Tuning a nanobody against a PqqD family protein

The target is a PqqD family protein from Pseudomonadota, possibly just one domain of it. The site combines a face of strands and loops with neighbouring helices, and the binder is a 124-residue nanobody.

Target: MSFDRIRRAFADGRLTANPLDDGSGVVLDTAGERLLTMNATGMALVQAIEAGTTDEAALTEVLTSRFEVDQERALADLRQFVERLVEALN

Starting nanobody: QVQLVESGGSLVQPGGSLRLSCAASGRISDDTLFGWFRQAPGKEREFVAAIRASGDSPNYADSAKGRFTLSRDNTKNTVYLQMNSLKPDDTAVYYCAALDPPPGGFILHANPYWGQGTQVTVSS

In silico complex, binder last:
Amino acid sequence: MSFDRIRRAFADGRLTANPLDDGSGVVLDTAGERLLTMNATGMALVQAIEAGTTDEAALTEVLTSRFEVDQERALADLRQFVERLVEALN
Amino acid sequence: QVQLVESGGSLVQPGGSLRLSCAASGRISDDTLFGWFRQAPGKEREFVAAIRASGDSPNYADSAKGRFTLSRDNTKNTVYLQMNSLKPDDTAVYYCAALDPPPGGFILHANPYWGQGTQVTVSS
């Protein structure tokens, strides 16, 4: 449910992702006029969600395949990302 | 704690040029990213360009590529947006923003600091 809300926010243009050359990025919340900076982990999640990956297990695998992080840490990072991003959307 | 002042907005003809300035005061870390955003009448604010302290390569929105150049003067905490080949669609209030990276242990960070805006009008 929260992943679908996030995906729709990008699809609708409420959130726009602006990657930087070091893998980090800036996300603009156009409705709330908020600016979010993200580290490389956050931008990898944004890019995967924009590409249509909204399953928790699949997103956790994006992190474990791209970063030196085990599954438990990747799941914790994913849940922090979702919690914080949903807070910004409210 | 950070204050931002934009200047340089003006009325220009299509094809003209302007240079916007953003002067930052207050506590600025070496990792602060400076960004330009704009908001046309009746539209939502959108990203234009950003430059970070650790890289020499600014990042541009597609609408700005090839026409706008972002540079910084770290000795004065000032960033500049050189806008060339201006089009009526570039008419907007331009805002400067200071963006801090996420603190350690965090994936994202909300950055609330905006300047007051400077008006750019491109009209034939």

The structures and outcomes are all computed predictions, with no affinity measurements behind them. Numbering is sequential along each chain, and mutations are always in the nanobody.

At the start, CDR3 pairs backbone to backbone with target L35, T37 and N39 and reaches the helices near target F81. CDR2 faces target L20, D21 and D22, while the framework covers target L28 and L35.

The first step, G105→D with L108→V in CDR3, scores above the start. Valine keeps leucine's contact with target M38 and R84, trades L85 for F81, and makes a backbone hydrogen bond to Q80. Binder D105 only grazes the target, so the hydrophobic refit seems the likelier cause. Both mutations are carried forward.

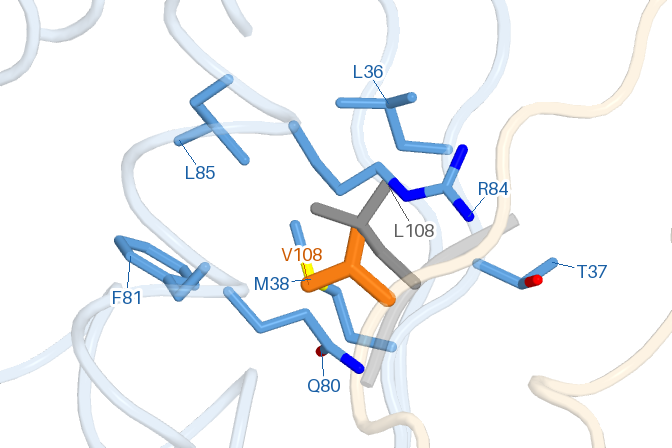
L108→V near target M38, F81 and R84, with the old side chain gray, the new one orange and the target blue. Throughout, dashed lines are the polar contacts of just the one model drawn; a bond that most other predictions lack is treated as absent in the text.

Next come S57→G in CDR2 and N111→R in CDR3, which score below the best design so far. Glycine lacks the hydroxyl that bonded to target D21. Binder N111 paired with the backbone of target L35 and hydrogen-bonded to T37, whereas arginine finds no stable partner. Either loss could explain the drop.

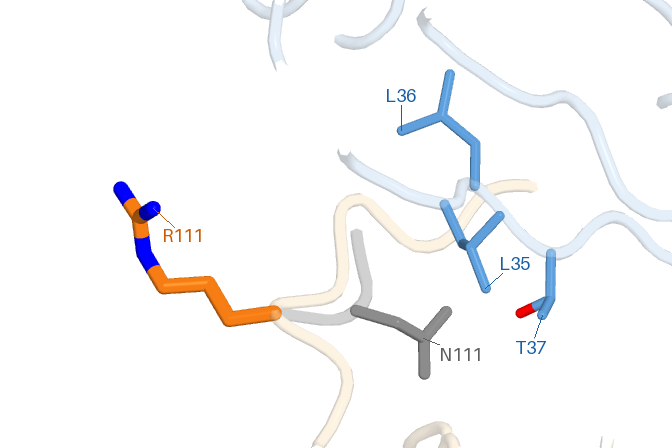
N111→R beside target L35, L36 and T37.

With A97→L, P101→A and H109→Y, all in CDR3, the design scores below the best so far. The pose shifts, and tyrosine lies against target L36, E87 and A88, giving up histidine's backbone pairing with T37. Binder A101 now touches that threonine and L97 remains peripheral. The new contacts may not repay the lost hydrogen bonds.

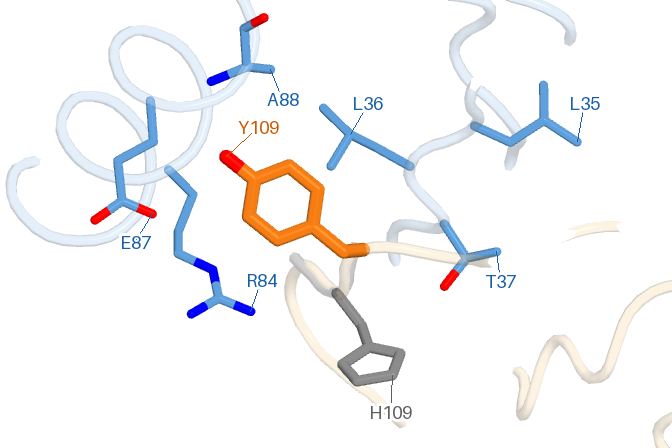
H109→Y with target L36, T37, E87 and A88.

The pair I107→T and V108→A scores below the best design so far. Threonine keeps isoleucine's backbone bonds but loses target G42 and D77, and alanine no longer reaches target F81 or bonds to Q80. Removing nonpolar bulk probably leaves this surface underfilled.

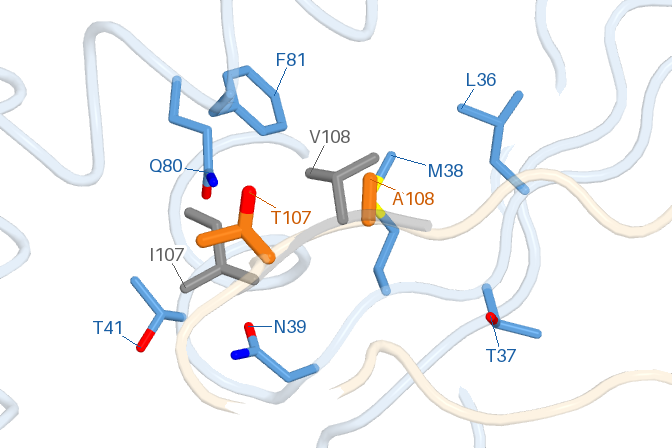
I107→T and V108→A near target M38, N39, T41 and F81.

Combining L99→F, P102→S and D105→E in CDR3 gives a design that scores below the best so far. Glutamate gains a salt bridge to target R84, but phenylalanine loses target V26, and serine gives up proline's packing on target T37 and M38. An added charge pair is no guarantee of a net gain.

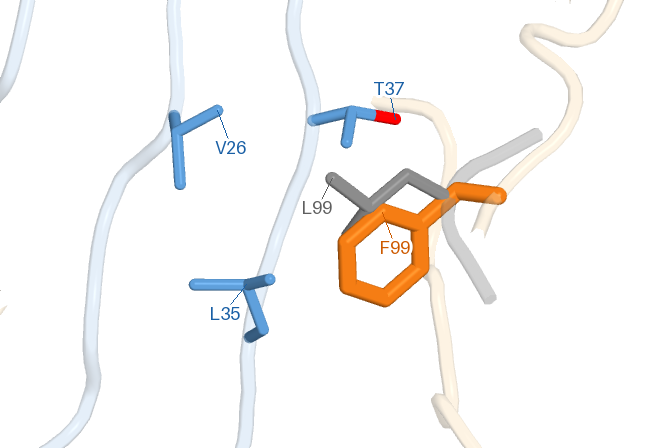
L99→F beside target V26, L35 and T37.

S57→N, I107→M and N111→L together score below the best design so far. Binder positions 57 and 111 both come away from the target. Methionine, though hydrophobic, loses isoleucine's backbone pairing with target N39 and its packing around T41. With so many anchors gone, none can be singled out.

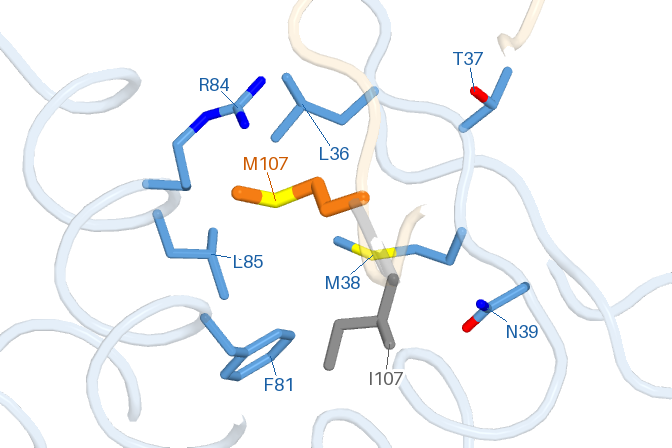
I107→M near target M38, N39 and F81.

The next step makes N59→R in CDR2 with D100→S and F106→T in CDR3, and it scores below the best design so far. Arginine adds packing and a hydrogen bond at target P19, serine keeps the backbone bond to target T37, and threonine still touches target Q80. The contacts don't explain this decline.

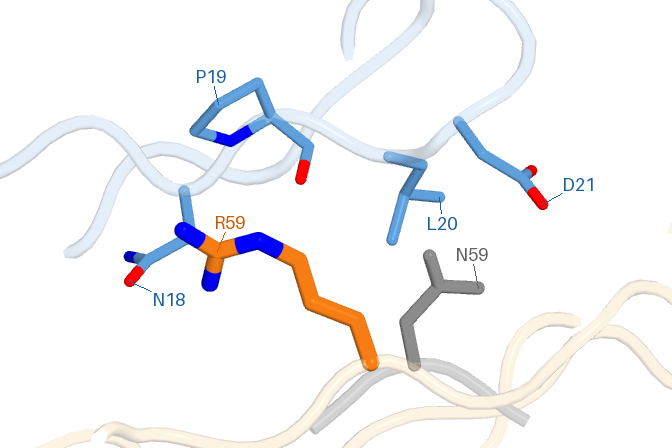
N59→R beside target P19 and L20.

After N59→Y, D100→T and I107→S, the design scores far below the best so far. Tyrosine rests on target L20 as asparagine did, but binder T100 loses the bond to target T37. Small, polar serine keeps none of isoleucine's packing or its pairing with target N39, plausibly leaving the CDR3 tip unanchored.

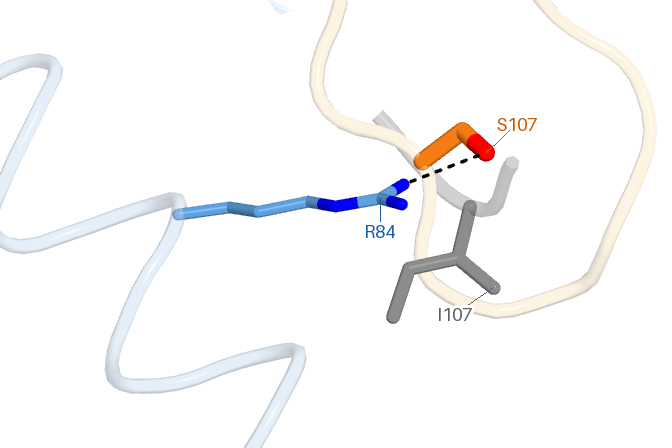
I107→S near target R84, with the old binder laid onto the new pose.

A step with S57→G, P101→R and I107→V scores below the best design so far. Glycine again drops the bond to target D21, and the CDR3 arginine finds no lasting contact. Valine is only a methylene smaller than isoleucine, yet here it leaves target N39, T41 and G42, perhaps because the neighbouring mutation also disturbs the loop.

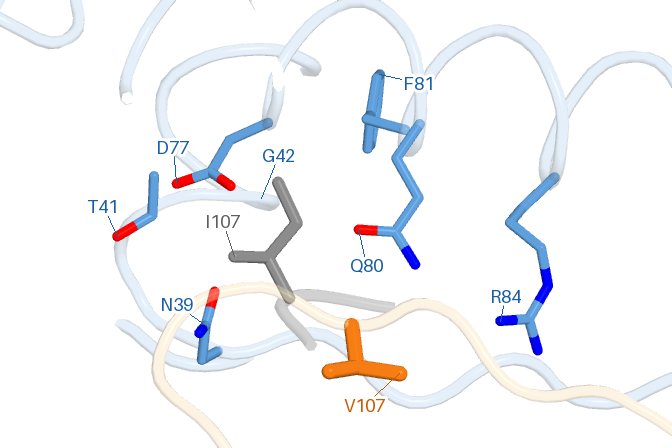
I107→V near target N39, T41, G42 and R84.

P101→F, F106→M and P112→T, all in CDR3, score above the best design so far and are carried forward. The pose shifts. Where proline only brushed target T37, phenylalanine spreads over target L20, S24, G25, V26, T37 and M38. Methionine moves from target Q80 to T41, D77 and F81, pairing with the N39 backbone, and threonine picks up target L35.

Removing the prolines may let the loop reseat, though the three mutations share the credit. Binder I107 now occupies the patch of target M38, F81, R84 and L85, and binder H109 lies by target L36, E87 and A88.

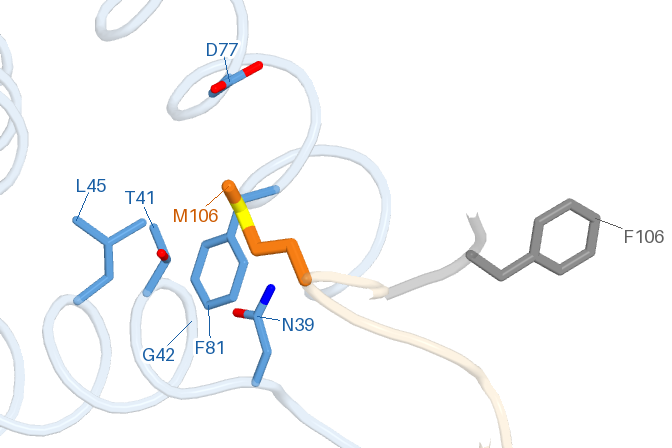
F106→M among target N39, T41, D77 and F81, with the old binder laid onto the new pose.

Trying L33→R in CDR1 with S57→A yields a design that scores far below the best so far. Arginine forms salt bridges with target D21 and D22, but alanine cannot hydrogen-bond to D21 as serine did. Binder R52 also loses target S24, and binder F101 loses target V26. The new charge may crowd an area that already fits.

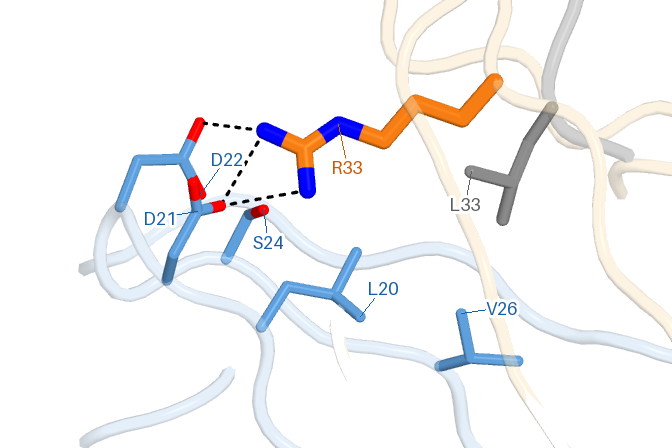
L33→R near target L20, D21 and D22.

R52→N in CDR2, with I107→L and A110→R in CDR3, scores far below the best design so far. Neutral asparagine reduces the salt bridge with target D22 to a hydrogen bond and loses S24. Arginine gives up alanine's backbone pairing and packing with target L35. Leucine touches the same residues as isoleucine, so the other two mutations look more suspect.

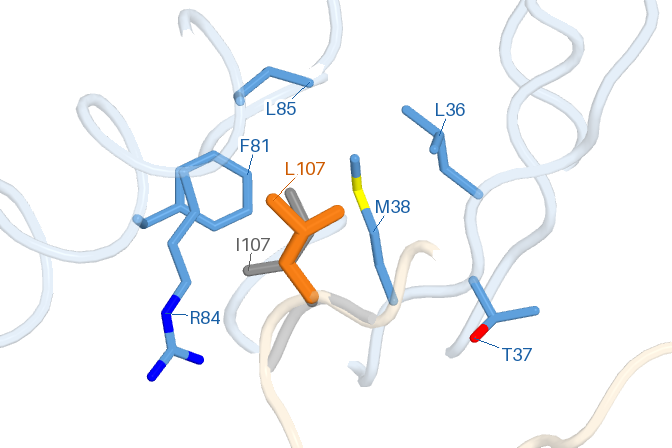
I107→L against target M38, F81, R84 and L85.

L99→F with H109→I scores about level with the best design so far, which stays. Phenylalanine extends from target L35 to V26 and T37. Isoleucine keeps histidine's packing but cannot bond to the target R84 backbone, and binder R52 loses its links to target D22 and S24. The gains and losses may cancel.

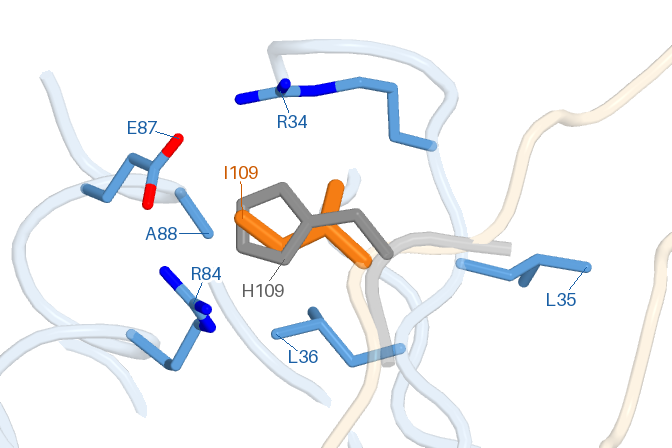
H109→I beside target L36, R84, E87 and A88.

The CDR3 set F101→M, G104→S and D105→F scores far below the best design so far. Of the ring's broad footprint, methionine retains only target T37. Binder positions 104 and 105 both lose their backbone bonds to target N39, possibly because that turn needs glycine's flexibility. Packing and pairing fail together, so the blame cannot be divided.

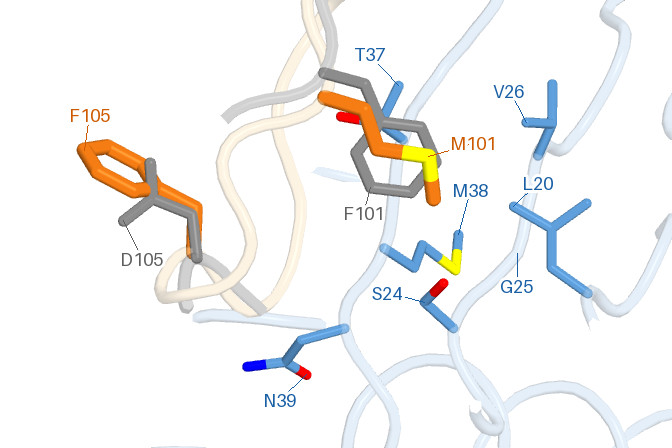
F101→M and D105→F near target V26, T37, M38 and N39.

With G55→D in CDR2 and L99→V and D100→E in CDR3, the design scores above the best so far, and all three are kept. Valine touches target T37 as well as L35, and binder T112 gains a hydrogen bond to the L35 backbone. Binder D55 makes no stable contact and E100 hardly any. Other packing is both gained and lost, so the contacts explain the improvement only in part.

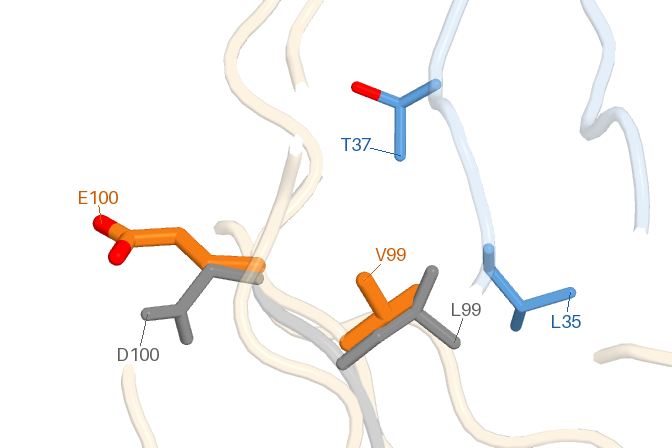
L99→V and D100→E near target L35 and T37.

S57→R with H109→V scores about even with the best design so far and is not kept. Neither residue at binder position 57 holds on to the target now. Valine keeps target L36 and A88 but loses R84 and E87, suggesting that histidine's extra contacts are dispensable in this pose.

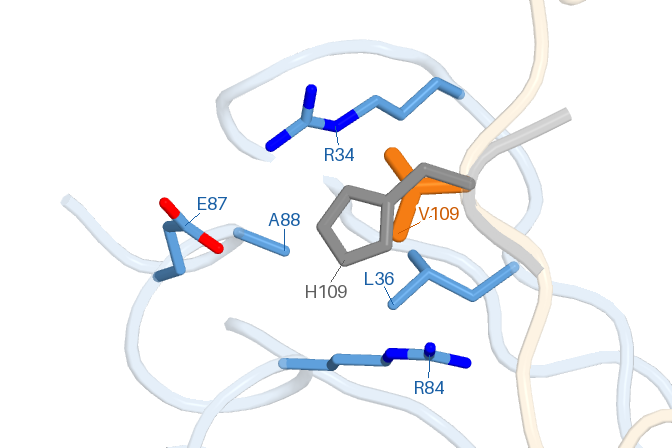
H109→V near target L36, R84, E87 and A88.

The best design overall carries G55→D, L99→V, D100→E, P101→F, G105→D, F106→M, L108→V and P112→T. It scores far above the start, and its predicted interface is confident.

Final nanobody: QVQLVESGGSLVQPGGSLRLSCAASGRISDDTLFGWFRQAPGKEREFVAAIRASDDSPNYADSAKGRFTLSRDNTKNTVYLQMNSLKPDDTAVYYCAAVEFPPGDMIVHANTYWGQGTQVTVSS

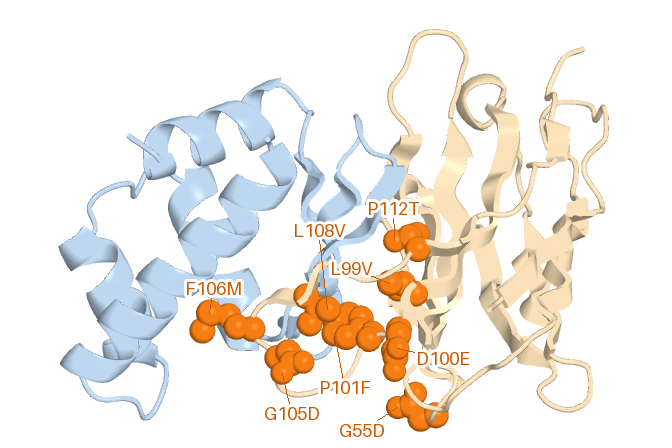
The final complex, with the target pale blue, the nanobody pale orange and the side chains that differ from the start as orange spheres.

So what does this target want? Since mutations always came in groups, these preferences are inferences. The predictions favor a CDR3 whose backbone bonds to target L35, T37 and N39, with hydrophobic side chains anchoring it. That means an aromatic ring at binder 101 over target V26 and M38, methionine at 106 between target T41 and F81, and a branched aliphatic residue at 107 against target M38, F81 and L85. They also favor valine at binder 99, glycine at 104, a hydroxyl at 112 for the target L35 backbone, and arginine at 52 for target D22. Binder 109 appears to tolerate branched aliphatic replacements in the final pose.

The predictions disfavor shrinking the hydrophobic anchors, putting arginine at binder 110 or 111 beside the target strand, and adding salt bridges at the cost of existing packing and hydrogen bonds.